# Meeting a basic patch: an antibody against a DUF4258 protein

How does an antibody grip a surface crowded with arginine and lysine, when acidic residues lie close by and small residues leave little to hold? Positive charges invite acids, the long arms of arginine can also lie against aromatic rings, and the small residues demand a close fit. One binder has to satisfy all three.

The target is the DUF4258 domain-containing protein from Rhodocyclales. Everything below, structures and outcomes alike, is computed by a structure prediction model; nothing was measured in a laboratory.

Target sequence: MTPIESFPPSEHQARQWMQEAAEGRRRLLFSLHAEERMQQRKIGRRQIIQVLRTGTVSEPLHQDVRGDWRCNVSGRSAGMRLTVGVVLKQKPDGAWVVVATAFEGE

Starting antibody, heavy and light variable domains: VH: QVQLQQSGAELARPGASVKLSCKASGYTSANSWISWVKQRTGQGLEWIGENLMAGGLTYHNEKFRGKATLTADKSSSTAYVQLSSLTSEDSAVYFCARVGMKIGMLYWGQGTLVTVSA VL: DVLMTQTPLSLPVSLGDQASISCRSSQSLLNDNGDTFLEWYLQKPGQSPKLLIYKVSNRFSGVPDRFSGSGSGTDFTLKISRVEAEDLGVYYCFQLLSDEHTFGGGTKLEIK

The two are predicted to dock like this:
């Protein structure tokens, strides 16, 4: 049984969790809203995953109005400059990384 | 509506360094990217590089690696390029520009003239 | 590096003429998702460059419809259907697919 990971993580821990999710070592989910935005803007999962793997935190970890911990990660993939909105969910089997949206400069 | 205001002209001696600034006003966020472009008198445009306003991520034309260092201060919405070990070949106008997700340089600064003279 | 080659280097015209400028890239500018990352810029004398066309054929806001872009893969063309005095200046193609973005050498549009 894995201990529940404490929240909030540091930014360094959040970056590690996102990299683990990009590499398949941590649960990665795409919200319905994120999938809709990705289709509208012609962004593939591969590009999102590359930004999670190699990007940098561009808006630091904070709680949103619903109490969810989120941050933005920015990077370049396939000629696009992407920002990926990420929500970190505390779960018994380890934190989940949820792609909540993809956009430019929001 | 984004406006980019660049710092004033620089006169420098060979071997010195100068640091040019590009202040964004209007809509700008930590997720924004600023590109830099060089133009010598009577010559074409050269892309120097770009960096994320939040910092920590920079892309360079390899010709300018070691010559141009790109930084940003998101709290003041200002991007910088530092030119080191100046020679006469660095005499040029330097432009900054705000870039988009799938689009290049949407909004341009007015340019900063750098003159390197003995 | 993606090499961008423009022709001609200088294009003398009379006002009202059609003008055509060619740009070729050393590699395809098409990404995995079907977008082609080729742009055109105009720099008028004494001014900063301005974006005219993005993704091969899309006119940027405020650009007159006498400007049109076309092409695919590695071969691209900018056309001006009826040249006006305000169109004079240097035109640059630009690729932004690769990490190191590259301008073409420029084409000077000038009066005969």
């Amino acid at each position: 049984m894995t201990p529940i990971e404490s929240f909030p993580p540091s930014e360094h821990q959040a970056r590690q969790w996102m990299q683990e999710a990009a590499e398949g070592r941590r649960r990665l989910l795409f919200s319905l809203h994120a999938e809709e935005r990705m289709q509208q803007r012609k962004i593939g999962r591969r590009q999102i995953i590359q930004v999670l793997r190699t990007g940098t935190v561009s808006e630091p970890l904070h709680q949103d109005v619903r109490g969810d911990w989120r941050c933005n990660v920015s990077g370049r993939s396939a000629g696009m400059r992407l920002t990926v909105g990420v929500v970190l969910k505390q779960k018994p089997d380890g934190a989940w990384v949820v792609v909540a949206t993809a956009f430019e400069g929001e | 509506q984004v406006q980019l205001q660049q710092s004033g002209a620089e006169l420098a001696r060979p071997g010195a360094s100068v640091k040019l600034s590009c202040k964004a006003s209007g809509y700008t966020s930590a997720n924004s990217w600023i590109s830099w472009v060089k133009q010598r008198t009577g010559q074409g445009l050269e892309w120097i590089g770009e960096n994320l306003m939040a910092g920590g991520l920079t892309y360079h034309n390899e010709k300018f690696r070691g010559k141009a260092t790109l930084t940003a201060d998101k709290s003041s919405s200002t991007a910088y390029v530092q030119l080191s070990s100046l020679t006469s070949e660095d005499s040029a106008v330097y432009f900054c520009a705000r870039v988009g997700m799938k689009i290049g340089m949407l909004y341009w600064g007015q340019g900063t003239l750098v003159t390197v003279s003995a | 590096d993606v090499l961008m080659t423009q022709t001609p280097l200088s294009l003398p015209v009379s006002l009202g003429d059609q003008a055509s400028i060619s740009c070729r890239s050393s590699q395809s500018l098409l990404n995995d998702n079907g977008d082609t990352f080729l742009e055109w810029y105009l720099q008028k004398p004494g001014q900063s460059p301005k974006l005219l066309i993005y993704k091969v054929s899309n006119r940027f806001s405020g650009v007159p419809d006498r400007f049109s872009g076309s092409g695919s893969g590695t071969d691209f063309t900018l056309k001006i259907s009826r040249v006006e005095a305000e169109d004079l200046g240097v035109y640059y193609c630009f690729q932004l697919l690769s990490d190191e973005h590259t301008f073409g050498g420029g084409t000077k549009l000038e009066i005969k």

Residues are numbered sequentially along each chain. H: and L: mark the antibody's heavy and light chains; residues without a prefix belong to the target. Each design is compared with the working design, which changes only when a design is predicted to beat it.

In the starting model, H:Glu50 pairs with Arg76 and Arg81, L:Asp99 with Arg76, L:Asp32 with Arg46 and L:Asp35 with Lys42. H:Trp33 lies against Gly75, Arg76 and Arg81.

## 1. H:G55E with L:D99S

What happens if CDR-H2 gains an acid near Thr56 while CDR-L3 trades one for serine?

Prediction: this design is expected to be a much weaker binder. L:Ser99 keeps the backbone hydrogen bond to Arg76 but loses the salt bridge, and H:Glu55 makes only slight contact with Thr56. The missing charge pair may contribute, though the edits came together and their shares can't be separated.

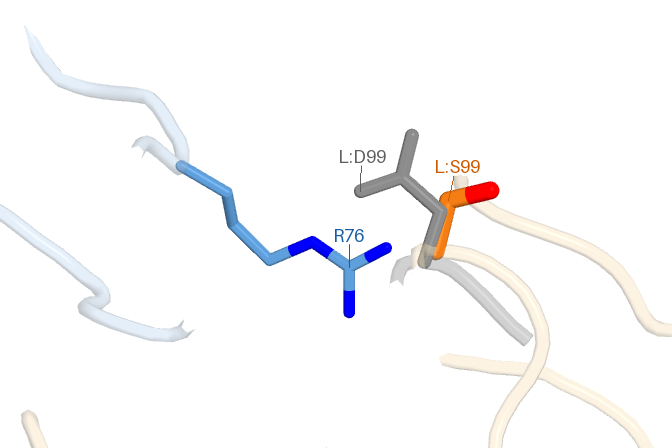
L:D99S beside Arg76, with the old side chain gray, the new one orange and the target blue. The close-ups each come from a single predicted structure, whose polar contacts are dashed; the text counts only contacts that most of the models share.

## 2. L:F37Y

Can the CDR-L1 ring that rests on Gly79 carry a hydroxyl?

Prediction: the edit is predicted to impair binding. Tyrosine still packs on Gly79, but H:Gly100 and H:Met101 lose backbone hydrogen bonds to Arg81. The added polar group may suit this spot less well, although the contacts don't show how it would disturb the heavy chain.

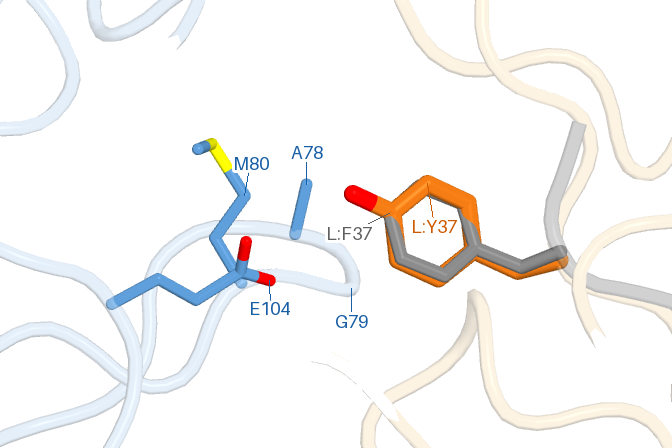
L:F37Y near Ala78, Gly79, Met80 and Glu104.

## 3. L:F37V

What if the same position loses its ring and becomes a small, greasy valine?

Prediction: the design underperforms in silico by a wide margin. The model no longer places this residue reliably, so there are no new contacts to interpret. Valine is much smaller than phenylalanine, and probably fills too little of the space over Gly79.

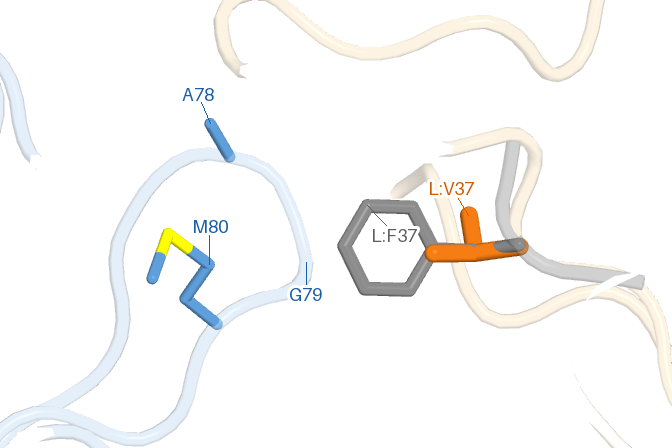
L:F37V near Ala78, Gly79 and Met80.

## 4. H:Y27H with H:W33E

Two CDR-H1 aromatics change here. Could a glutamate facing arginines replace a tryptophan?

Prediction: the modelled interaction gets much weaker. H:Tyr27 only grazes Gly105 and Glu106 in the working design, whereas H:Trp33 covers Gly75, Arg76 and Arg81. Neither replacement is placed with confidence. Losing the broad aromatic surface is a plausible cause, but the paired edits leave it unproven.

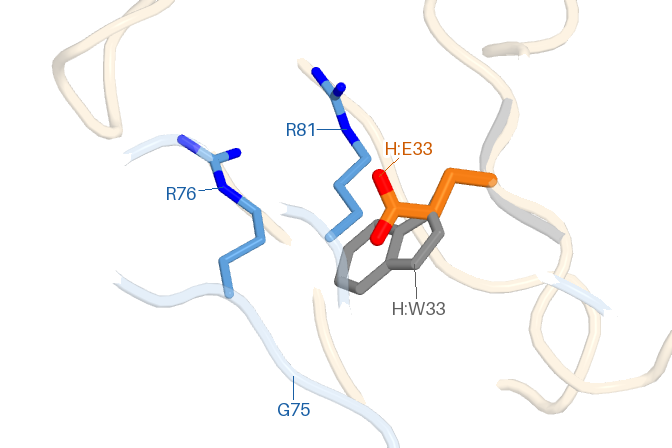
H:W33E, laid onto the earlier design's pose, near Gly75, Arg76 and Arg81.

## 5. L:H101D

L:His101, in CDR-L3, hydrogen-bonds to Arg81. Would an acid do more there?

Prediction: the edit is predicted to improve binding, and it joins the working design. L:Asp101 forms salt bridges with both Arg76 and Arg81. L:Asp99 gives up its backbone hydrogen bond to Arg76, while L:Leu96 gains one. A negative charge between two arginines is the likely reason, and here a single edit earns the credit.

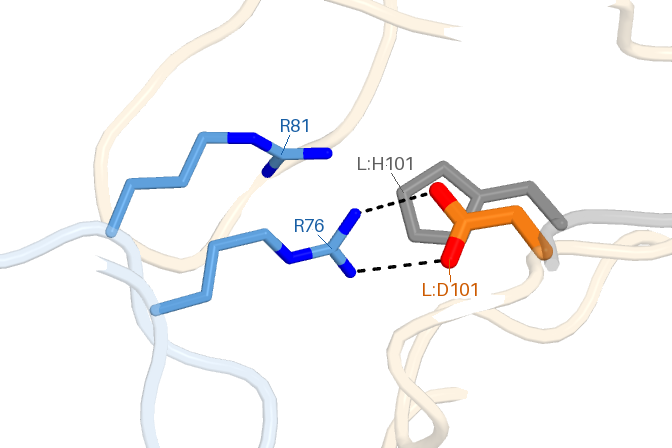
L:H101D with Arg76 and Arg81.

## 6. H:G55L with H:L57M

Can CDR-H2 take a larger residue at 55 while 57 becomes methionine?

Prediction: this design is expected to be a weaker binder. H:Leu55 now packs on Thr56, but H:Met57 loses its predecessor's hold on that residue. Contacts from H:Asn31 and H:Ala54 to Ser58, and from H:Leu52 to Ser74, also disappear. Extra bulk at 55 may crowd the loop, though the pair can't tell us which edit matters.

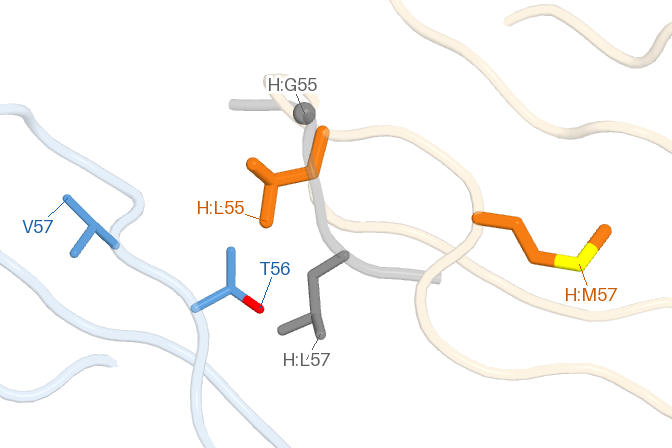
H:G55L and H:L57M near Thr56 and Val57, with the old binder laid onto the new pose.

## 7. H:W33D with H:G100D

Do two new acids, in CDR-H1 and CDR-H3, find partners among the arginines?

Prediction: the design underperforms in silico, and heavily. Both aspartates touch Arg81 only lightly. Gone are the tryptophan's packing on Gly75, Arg76 and Arg81 and the backbone hydrogen bond from H:Gly100 to Arg81. A short acid probably can't replace a broad ring, but the two edits remain entangled.

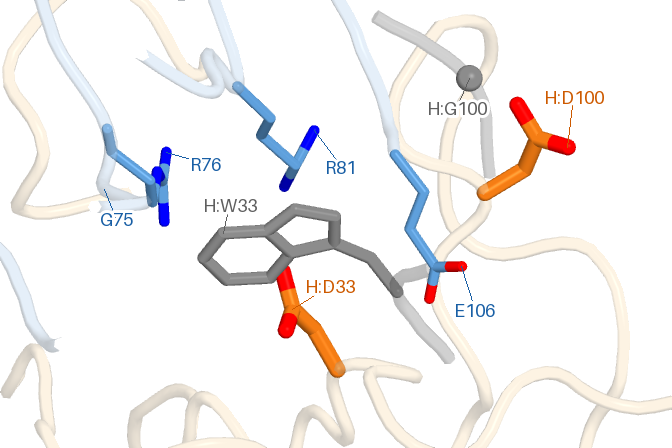
H:W33D and H:G100D near Gly75, Arg76, Arg81 and Glu106.

## 8. H:L52H

H:Leu52, in CDR-H2, packs on Ser74. Does a polar ring fit beside the serines?

Prediction: binding is predicted to stay about the same, so the working design stands. H:His52 reaches both Ser58 and Ser74, while the hydrogen bond from H:Asn31 moves from Ser58 to Thr83. Histidine, both polar and aromatic, seems tolerable here, with gains and losses perhaps cancelling.

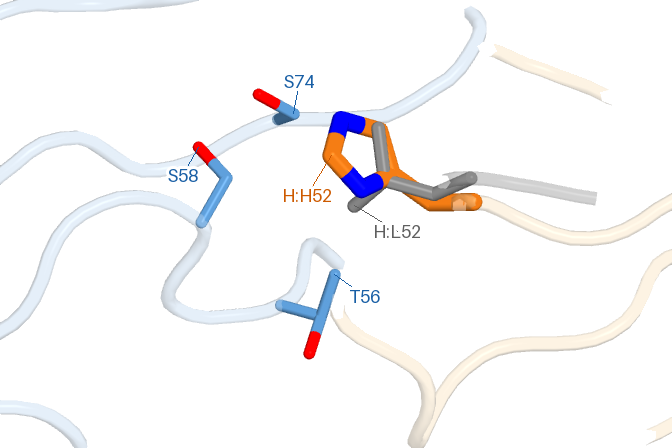
H:L52H near Thr56, Ser58 and Ser74.

## 9. H:G104R with L:S98D

What if CDR-H3 gains a long basic side chain and CDR-L3 a new acid?

Prediction: the modelled interaction gets much weaker. H:Gly104 had no steady target contact, while L:Ser98 offered a backbone hydrogen bond to Arg76. Neither new residue settles into a trustworthy position. Arginine's size and positive charge may be unwelcome near Arg81, but the joint change leaves the cause open.

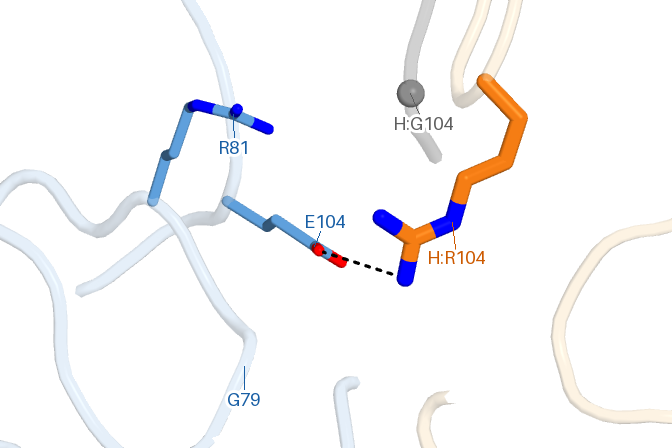
H:G104R near Gly79, Arg81 and Glu104.

## 10. H:N31L

H:Asn31, in CDR-H1, hydrogen-bonds to Ser58 and packs on Thr83. Can a greasy residue serve as well?

Prediction: no real change is expected, and the working design stays. Leucine gives up the hydrogen bond but packs on Glu59, Thr83 and Phe103. Its added hydrophobic contact plausibly makes up for the lost polar one.

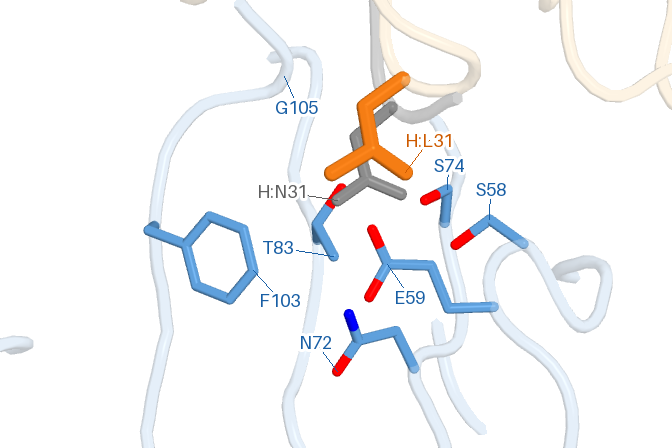
H:N31L near Ser58, Glu59, Asn72, Ser74, Thr83, Phe103 and Gly105.

## 11. H:Y59Q with L:D35W

What follows when CDR-H2 loses a ring and CDR-L1 swaps an acid for one?

Prediction: this design is expected to be a far weaker binder. H:Tyr59 had packed on Arg76 and hydrogen-bonded to its backbone; H:Gln59 has no steady contact. L:Trp35 packs on Lys42 and Met80 but can't form the old salt bridge with Lys42. L:Asp99 also loses its salt bridge with Arg76. Fewer charge pairs may explain part of the drop, without singling out either edit.

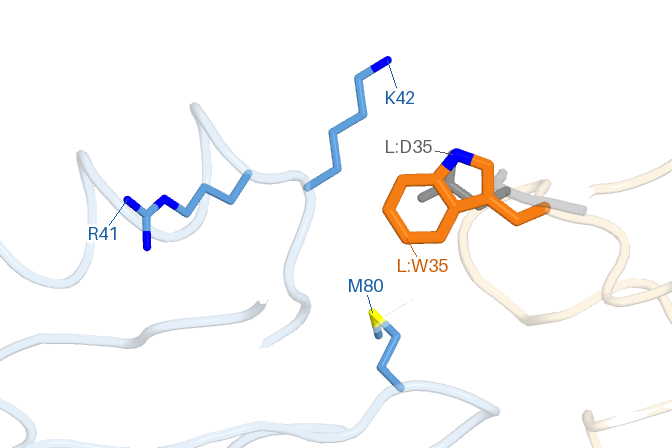
L:D35W near Arg41, Lys42 and Met80.

## 12. H:L57A with L:F37L

Can two hydrophobic contacts, one in CDR-H2 and one in CDR-L1, be trimmed together?

Prediction: the design performs about level in silico, and the working design is kept. H:Ala57 leaves Thr56 for Ser74, and L:Leu37 still packs on Gly79. Leucine is bulkier than valine and, unlike tyrosine, has no hydroxyl, which may be why it is tolerated at 37.

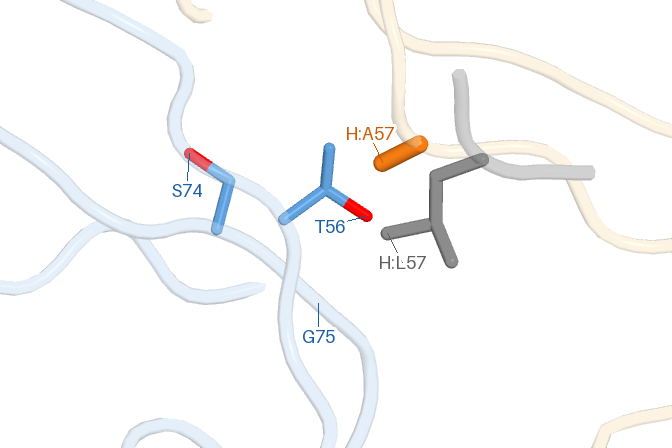
H:L57A near Thr56, Ser74 and Gly75.

## 13. H:V99G with L:L97Y

What if CDR-H3 sheds a side chain while CDR-L3 gains a ring?

Prediction: the pair outperforms in silico and becomes part of the working design. H:Gly99 only skims Arg81, where valine had packed. L:Tyr97 keeps the packing on Ala78 and the backbone hydrogen bond with Gly79. H:Asn31 swaps its Ser58 bond for ones to Thr83 and the backbone of Glu104. These contacts don't clearly explain the gain, which belongs to the pair.

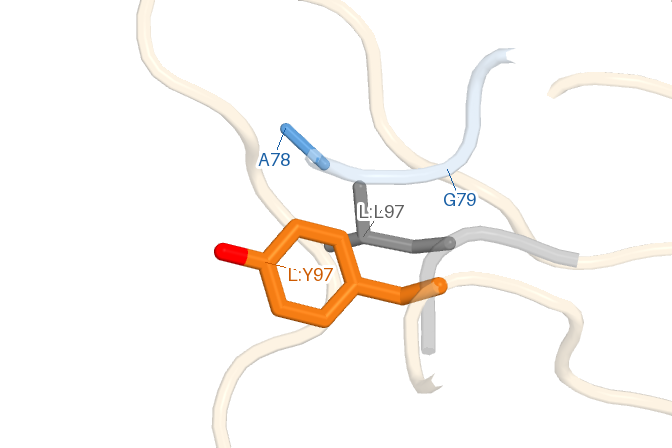
L:L97Y against Ala78 and Gly79.

## 14. H:S32M with H:L52H

Histidine returns at 52, now beside a methionine in CDR-H1. Does the new setting matter?

Prediction: the design is expected to be a stronger binder, and both edits are carried forward. H:His52 packs on Thr56 and Ser58, where leucine had made only slight contact, and H:Gly55 gains a backbone hydrogen bond to Thr56. H:Met32 merely brushes Glu106. Histidine's polarity may suit this edge, but alone, in an earlier design, it changed little, so the credit stays shared.

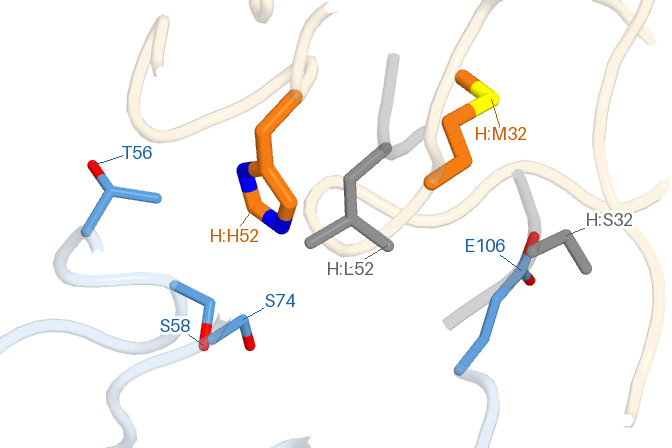
H:S32M and H:L52H near Thr56, Ser58, Ser74 and Glu106.

## 15. L:K55E

L:Lys55, in CDR-L2, forms a salt bridge with Glu104. What does reversing its charge do?

Prediction: the edit is predicted to impair binding. L:Glu55 has no steady target contact, and H:His52 loses its packing on Thr56 and Ser58. Placing an acid opposite an acid, where a salt bridge had been, is the probable cause.

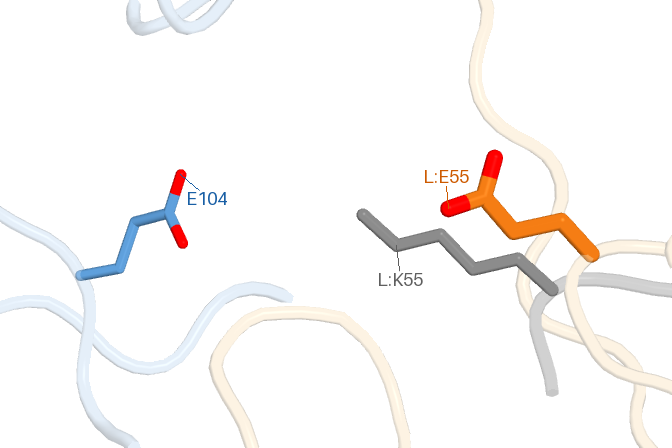
L:K55E near Glu104.

## The design that remains

The best design carries H:S32M, H:L52H, H:V99G, L:L97Y and L:H101D, and is predicted to bind far better than the start.

Final antibody, heavy and light variable domains: VH: QVQLQQSGAELARPGASVKLSCKASGYTSANMWISWVKQRTGQGLEWIGENHMAGGLTYHNEKFRGKATLTADKSSSTAYVQLSSLTSEDSAVYFCARGGMKIGMLYWGQGTLVTVSA VL: DVLMTQTPLSLPVSLGDQASISCRSSQSLLNDNGDTFLEWYLQKPGQSPKLLIYKVSNRFSGVPDRFSGSGSGTDFTLKISRVEAEDLGVYYCFQLYSDEDTFGGGTKLEIK

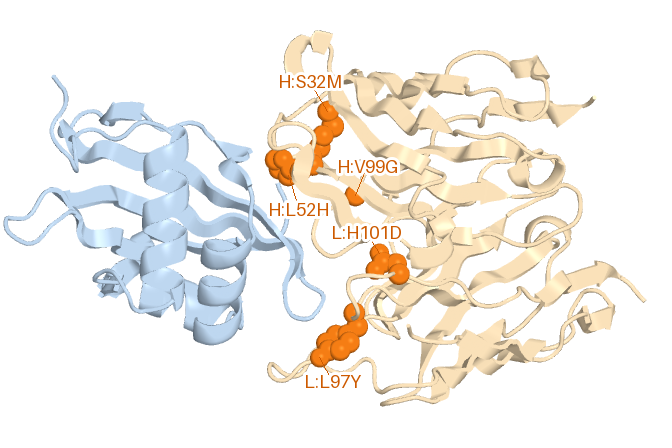
The whole final complex, target pale blue and binder pale orange, with side chains that differ from the start as orange spheres.

## What this target wants from a binder

The predictions favor acids facing the basic patch. L:101 gives the clearest case, since aspartate there improved the design on its own. H:Glu50 and L:Asp32 were never varied, but their modelled salt bridges make them worth keeping. L:Asp99 and L:Asp35 also look valuable, though each was lost only alongside another edit.

Acids don't work everywhere. At H:33 the predictions favor tryptophan over glutamate or aspartate, with the caution that both replacements came with a partner. H:Tyr59 likewise seems worth keeping. Near Glu104 the preference flips: L:55 should stay basic.

L:37 wants a sizeable hydrophobic side chain. Phenylalanine serves, leucine appears tolerable, and tyrosine and valine are disfavored. H:31 accepts asparagine or leucine, and H:52 leucine or histidine. Bulk or charge at H:55, and arginine at H:104, are best avoided, more tentatively because those edits were never tested alone.